The target is molybdenum-containing formylmethanofuran dehydrogenase 1 subunit C, from Methanosarcinaceae.

Target sequence: MGFGQFLTEPEFKLIIVTHRDVFQNTAQENSRFGEQYAERSSVIRLDKDDMKKMGVKAGDLVVAKNASGRVVLKAESSTLEQSHPGTAFMINGPWANALVAADTGGTGVPAFKNIEVMLSRSKGEKVTSLAELI

Starting nanobody, numbered sequentially along its chain: QVQLVESGGGLVQAGGSLRLSCAASGFTVSDHNTGWYRQAPGKQRELVAAILSSGSPVYADFVEGRFTISRGNAKNTVYLQMNSLSVEDTAVYYCATLIFDDDELPYFYWGQGTQVTVSS

Structure prediction before any mutation:
């Protein structure tokens, strides 16, 4: 609908797959952990063709939302060489957890590994702060 | 030795139905997310439907209730039932599975594709 497009940012359905921070596993973990953790954990890695489709550039802010929550994230391009349309990646953490239903079953295996969201460009909001996420 | 083999494509008239199969080997299909993707000439590949390891299906908006993804665990196969087909559904359909654990980088394995052609 053209009229609705002028009033709201277009939304795109995605599956967020969460994973451990395999690139940034360092021993420096106090206050630098908080900043580096927040920076790495608040990034969504998008398929490059999906970024073109959404009109999103690396460094842009995006809103991810579903029935469980809403979070503002920094978009970056995927580090994978392979195309993965419709799938995005995030590091496990409070930003991803904001989009997961509270009832995860408690198995130790992340039931939140696959998170369905609607993604849209942010209108100048900042990345959601860790304090807002608990 | 991960392999995905698509079948079930072909020529069908508008309004018709097709059932695609993605036979998987080298891994257990129910442990991973597997999806159907399509690519029409000159267009970008797009997600059509995925079945998550949980068994939950996800559909692209353009599916509009016409397609159903399912999984036959005994045959290690993922299916896409496509009903009410239109000319816009003409494309090569690919099966792909995301494989990784938390300690490794994710990797998508793709099949070779099966052609679906919808004539009016």
């Amino acid at each position: 609908m053209g009229f609705g497009q002028f009033l709201t940012e277009p939304e795109f359905k995605l599956i967020i797959v969460t994973h451990r921070d395999v690139f940034q596993n360092t021993a420096q973990e106090n206050s630098r952990f908080g900043e580096q953790y927040a920076e790495r954990s608040s990034v969504i890695r998008l398929d490059k063709d999906d970024m073109k489709k959404m009109g999103v550039k690396a460094g842009d802010l995006v809103v991810a939302k579903n029935a469980s929550g809403r979070v503002v994230l920094k978009a970056e391009s995927s580090t994978l060489e392979q195309s993965h349309p419709g799938t995005a990646f995030m590091i496990n953490g409070p930003w991803a957890n904001a989009l997961v239903a509270a009832d995860t079953g408690g198995t130790g295996v992340p039931a939140f590994k696959n998170i369905e969201v609607m993604l849209s460009r942010s209108k100048g909001e900042k990345v959601t702060s860790l304090a807002e996420l608990i | 030795q991960v392999q995905l083999v698509e079948s079930g494509g072909g020529l069908v008239q508008a309004g018709g139905s097709l059932r695609l199969s993605c036979a998987a080997s080298g891994f257990t299909v129910s442990d991973h997310n597997t999806g159907w993707y399509r690519q029409a000439p000159g267009k970008q590949r797009e997600l059509v439907a995925a079945i998550l390891s949980s068994g939950s299906p996800v559909y692209a908006d353009f599916v509009e209730g016409r397609f159903t993804i399912s999984r036959g665990n005994a045959k290690n196969t993922v299916y896409l039932q496509m009903n009410s087909l239109s000319v816009e559904d003409t494309a090569v359909y690919y099966c792909a599975t995301l494989i990784f654990d938390d300690d490794e980088l994710p990797y998508f394995y793709w099949g070779q594709g099966t052609q679906v052609t919808v004539s009016s």

Every structure and effect described here rests on a computed prediction of the interface, not on a measurement.

## Round 1: Y107I

Problem: Y107, in the binder's CDR3 loop, has no consistent contact with the target. What does Y107I do to the starting design?

Solution: Predicted binding is reduced, and the mutation is dropped. The variant cannot be placed reliably on the target, and the tyrosine's contacts do not explain why.

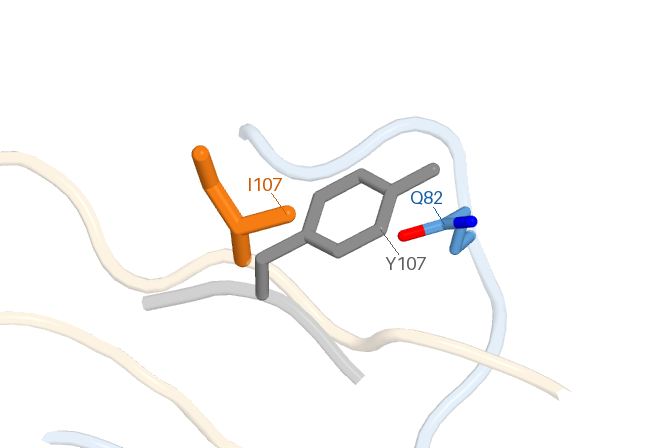
Y107I near target Q82, with the old side chain in gray, the new one in orange and the target in blue. Each close-up shows one of several predicted models, with close polar atoms joined by dashes; a bond that most other predictions lack is treated as absent in the text.

## Round 2: F100P

Problem: F100, also in CDR3, rests against target V17 and K113. How does F100P compare with the start?

Solution: It scores far below, so F100 stays. No dependable binding arrangement emerges. Proline removes the aromatic ring and restricts the backbone, and either change could spoil the loop's fit.

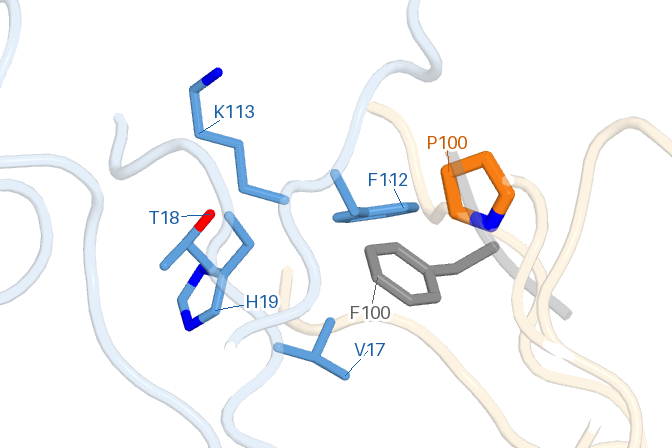
F100P beside target V17, H19, F112 and K113.

## Round 3: P106W

Problem: CDR3 residue P106 lies against F89 on a target strand. What follows from P106W?

Solution: The modelled interaction gets much weaker, and the start remains the best design so far. The variant's position on the target is uncertain. Tryptophan may be too bulky here, or the loop may need proline's rigidity.

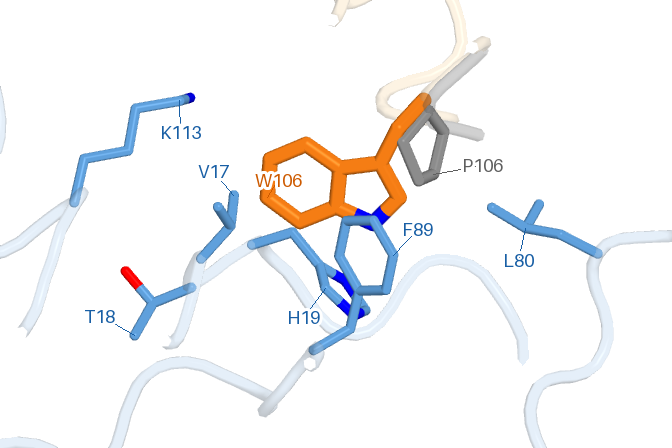
P106W laid onto the earlier design's pose, near target V17, H19, L80 and F89.

## Round 4: S53N + E104K

Problem: S53 in CDR2 only grazes target N114, and E104 in CDR3 has no lasting target contact. What is the effect of S53N + E104K?

Solution: Predicted affinity increases, and both mutations are carried forward. N53 forms a hydrogen bond to target N114, while binder K104 still has no regular partner. The longer amide side chain plausibly reaches where serine could not, but this round cannot separate the two mutations.

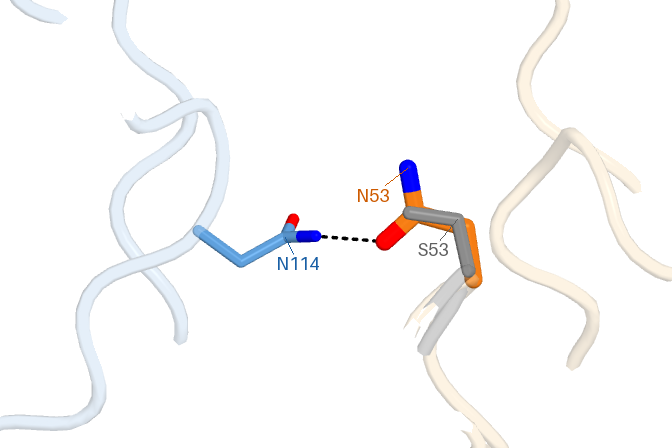
S53N next to target N114.

## Round 5: L52F + P106F

Problem: In the best design so far, L52 in CDR2 touches target I15 and N114, and P106 in CDR3 touches target L80 and F89. How does L52F + P106F fare?

Solution: Predicted binding is greatly reduced, and neither mutation is kept. The complex is too uncertain to show new contacts. Crowding by a ring at binder position 106 would agree with round 3, although L52F could also be responsible.

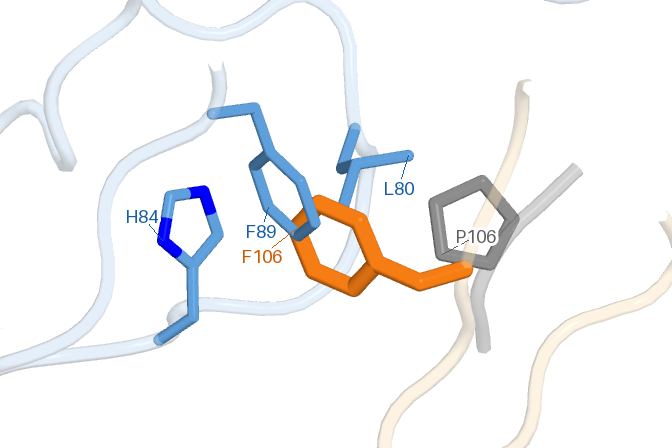
P106F laid onto the earlier design's pose, with target L80, H84 and F89.

## Round 6: F100R

Problem: Binder F100 now sits against target V17 and H19. What happens with F100R?

Solution: Predicted affinity decreases sharply, so F100 is retained. The variant finds no clear placement. Arginine puts a charge beside a nonpolar valine, and together with F100P this suggests that the site favors a hydrophobic ring.

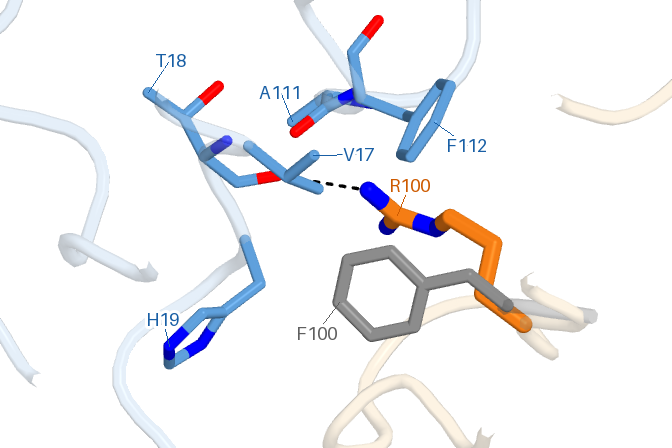
F100R near target V17, H19, A111 and F112.

## Round 7: L98D

Problem: L98 in CDR3 nestles against V17 and F89 on the target's strands. What does L98D do?

Solution: The variant scores far below the best design so far and is discarded. Its binding geometry is unresolved. Aspartate probably costs both the leucine's hydrophobic contact and the energy needed to pull a charge out of water.

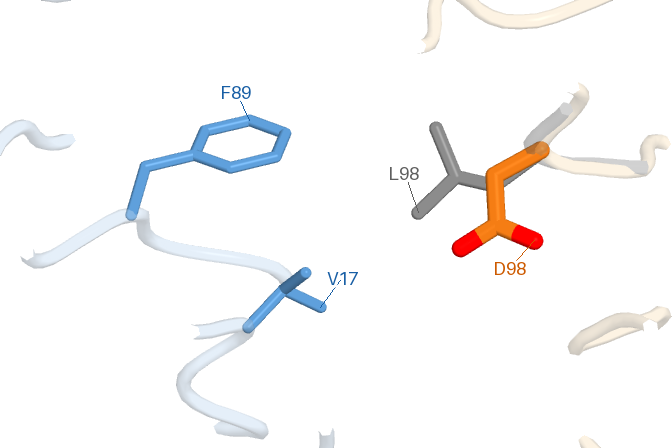
L98D laid onto the earlier design's pose, beside target V17 and F89.

## Round 8: S56K

Problem: S56 in CDR2 makes no persistent contact with the target. How does S56K affect the design?

Solution: The modelled interaction gets stronger, and S56K is kept. The lysine lies along target E116 and forms a salt bridge with it. Its length and positive charge likely let it engage an acidic residue beyond the serine's reach.

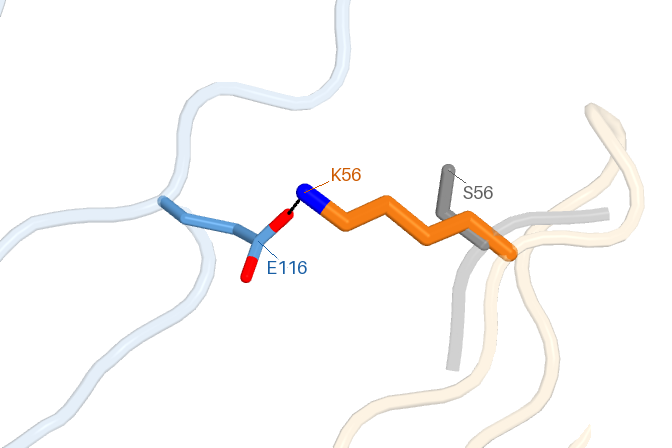
S56K with target E116.

## Round 9: Y107L + F108W

Problem: In CDR3, Y107 now touches target Q82, and F108 lies against target H84 and T87. What results from Y107L + F108W?

Solution: There is a large decrease in predicted affinity, and both original residues stay. No trustworthy structure of the complex results. As in round 1, losing the tyrosine's ring may unsettle the loop, but the larger tryptophan may also fit poorly.

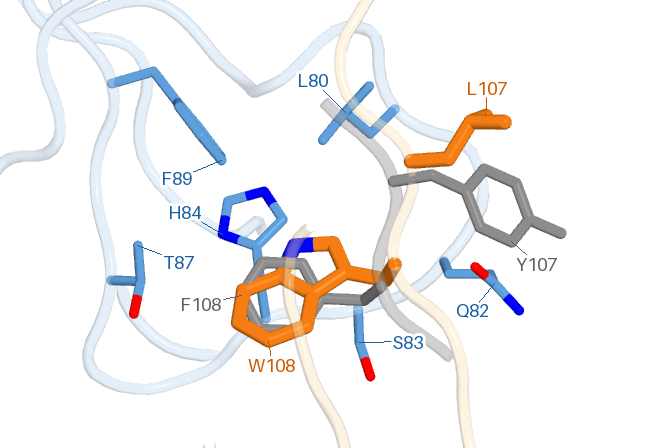
Y107L + F108W near target Q82, H84, T87 and F89.

## Round 10: A50S + L52I

Problem: In CDR2, A50 just brushes target I15, while L52 contacts target I15 and N114. How does A50S + L52I compare with the best design so far?

Solution: It scores below and is set aside. Binder S50 still only skims target I15, and binder I52 keeps target N114 but loses I15. Binder W110 also loses contact with target P85. Poorer nonpolar cover of target I15 is a possible cause, to which either mutation could contribute.

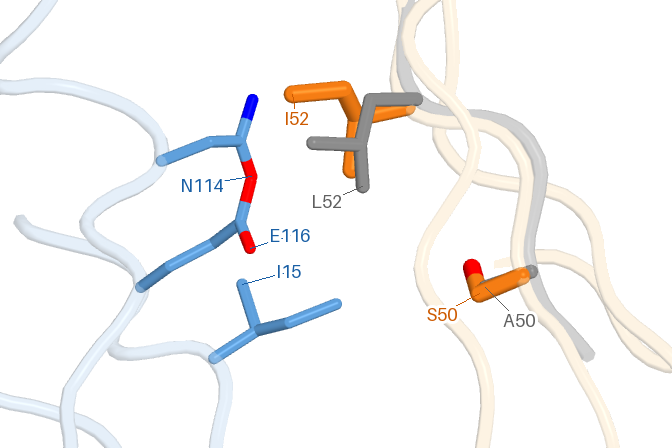
A50S + L52I beside target I15, N114 and E116.

## Round 11: V58T

Problem: V58 in CDR2 leans on target I15 and E116. What comes of V58T?

Solution: Predicted binding is essentially unchanged, and V58 stays. Threonine keeps the contact with target I15 but not E116. Elsewhere, binder L105 meets target L80, binder F108 gains a backbone hydrogen bond to target Q82, and binder W110 leaves target P85. Threonine's valine-like shape probably makes the swap tolerable.

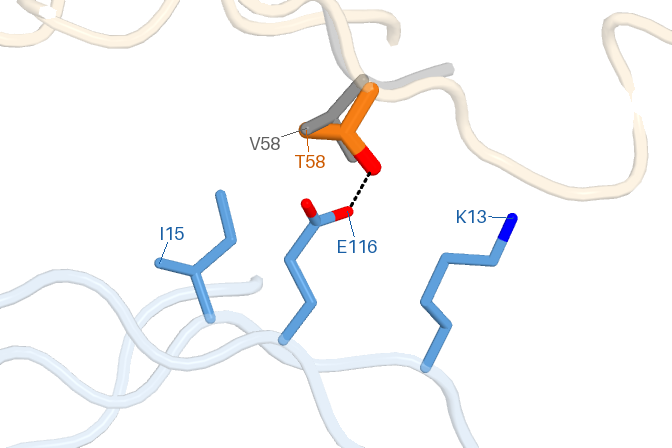
V58T near target K13, I15 and E116.

## Round 12: L105I

Problem: L105 in CDR3 touches V22 in a target loop. What is the effect of L105I?

Solution: Predicted binding is improved, making this the best design so far. I105 itself has no stable target contact. However, binder F100 gains target F89, and binder D103 touches target A111 and forms a backbone-to-backbone hydrogen bond with target R20, while binder W110 loses target P85. Isoleucine branches close to the backbone and may favor a loop shape that seats its neighbors better.

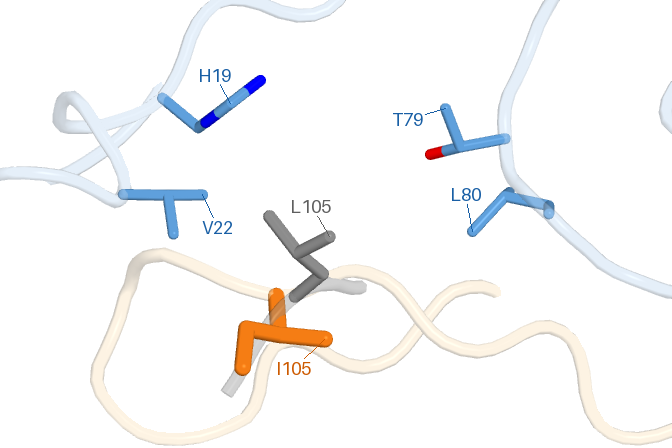
L105I with target H19, V22, T79 and L80.

## Round 13: K104E

Problem: Binder K104 now makes a backbone hydrogen bond to target H19 and lies against target R20, V22 and Q24, close to the arginine's positive charge. What does the reversal K104E do?

Solution: Predicted affinity stays about the same, and K104 is retained. The glutamate contacts target R20 and forms a salt bridge with it, but the contacts that binder F100 and D103 gained in round 12 disappear. These effects may cancel. The result also hints that S53N mattered more in round 4, though the surrounding sequence has since changed.

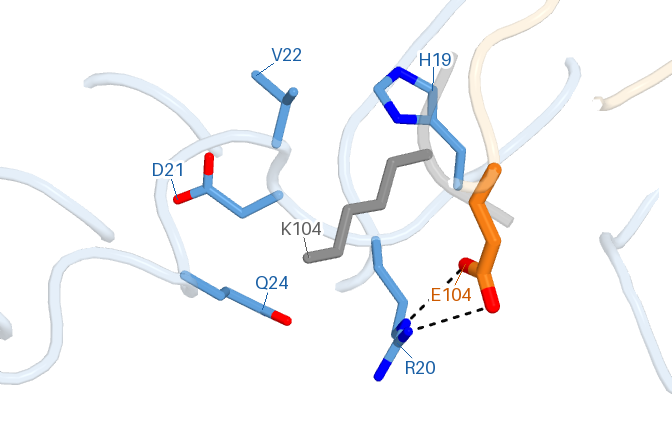
K104E beside target H19, R20, V22 and Q24.

## Round 14: D31R

Problem: D31 in CDR1 has no regular partner on the target. How does D31R fare?

Solution: The modelled interaction gets weaker, so D31 stays. Arginine finds no partner either. Binder F100 loses target F89, binder F108 loses target L80, and binder D103 loses its backbone hydrogen bond with target R20. The charge reversal may shift CDR3 indirectly, but no direct contact explains the result.

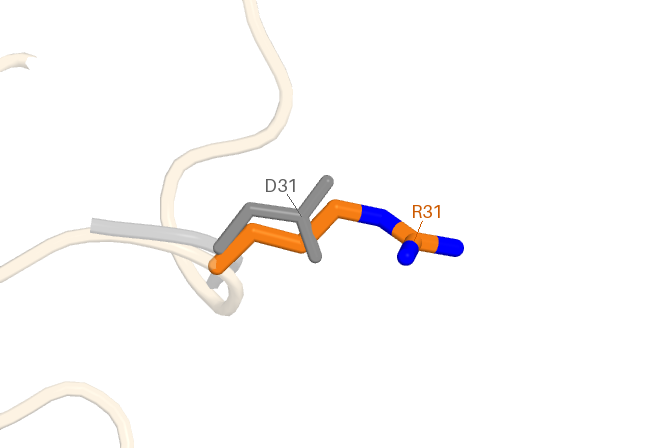
D31R, with no target residue close enough to be drawn.

## Round 15: N33R

Problem: N33 in CDR1 forms a hydrogen bond to target N114. What follows from N33R?

Solution: Predicted binding is strongly reduced, and the mutation is rejected. The arginine hydrogen-bonds to target N114 and T87 and rests on T87, and binder D103 gains a packing contact with target R20. Yet binder N53 loses its hydrogen bond to target N114, and binder F108 loses target L80. The long side chain likely disturbs the surrounding fit despite its own new contacts.

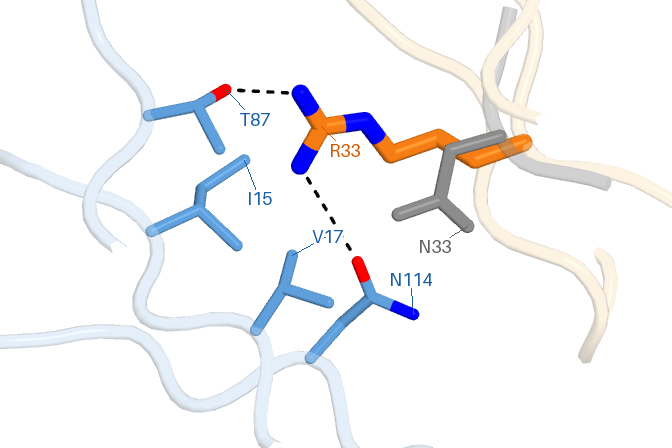
N33R among target I15, V17, T87 and N114.

## Round 16: N33M + K104Y

Problem: Binder N33 hydrogen-bonds to target N114, and binder K104 contacts target H19, R20, V22 and Q24. What happens with N33M + K104Y?

Solution: The pair scores far below the best design so far and is not kept. The methionine lies against target I15, V17 and N114 without the hydrogen bond, and the tyrosine against target R20 and F112. Binder N53 trades its hydrogen bond to target N114 for a backbone one plus packing. Binder F100 loses target F89, and binder D103 loses its backbone bond with target R20. A need for a small polar residue at binder position 33 would fit round 15 too, but K104Y may share the blame.

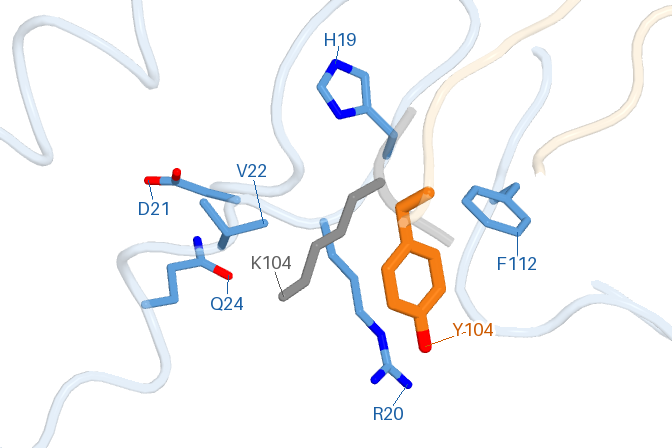
K104Y near target H19, R20, V22, Q24 and F112.

## What the predictions favor

The best design overall carries S53N + S56K + E104K + L105I. It scores far above the start, and its interface is predicted with confidence.

Final sequence: QVQLVESGGGLVQAGGSLRLSCAASGFTVSDHNTGWYRQAPGKQRELVAAILNSGKPVYADFVEGRFTISRGNAKNTVYLQMNSLSVEDTAVYYCATLIFDDDKIPYFYWGQGTQVTVSS

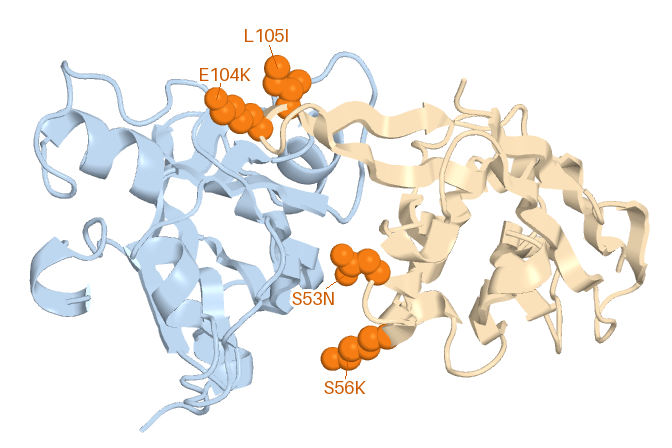
The whole final complex, with the target in pale blue, the binder in pale orange and side chains that differ from the start as orange spheres.

The predictions favor a hydrophobic CDR3 face over target V17, L80 and F89, with leucine at binder position 98, proline at 106 and phenylalanine at 100 and 108. Isoleucine at 105 appears to help indirectly, as binder D103 and K104 make backbone hydrogen bonds to target R20 and H19. Position 104 accepts lysine or glutamate about equally.

Beside this core, the favored binder offers short amides at 33 and 53 to target N114, lysine at 56 to target E116, and valine or threonine at 58 to target I15. Binder Y37, Q44, L47, Y59 and D61 also contact the target, but are never varied.

The predictions argue against aspartate at binder position 98, proline or arginine at 100, large rings at 106, long side chains at 33 and aliphatic replacements for Y107. They also disfavor D31R and A50S + L52I. Overall, they favor mutations that preserve the fit of the hydrophobic core over those that add contacts at its expense.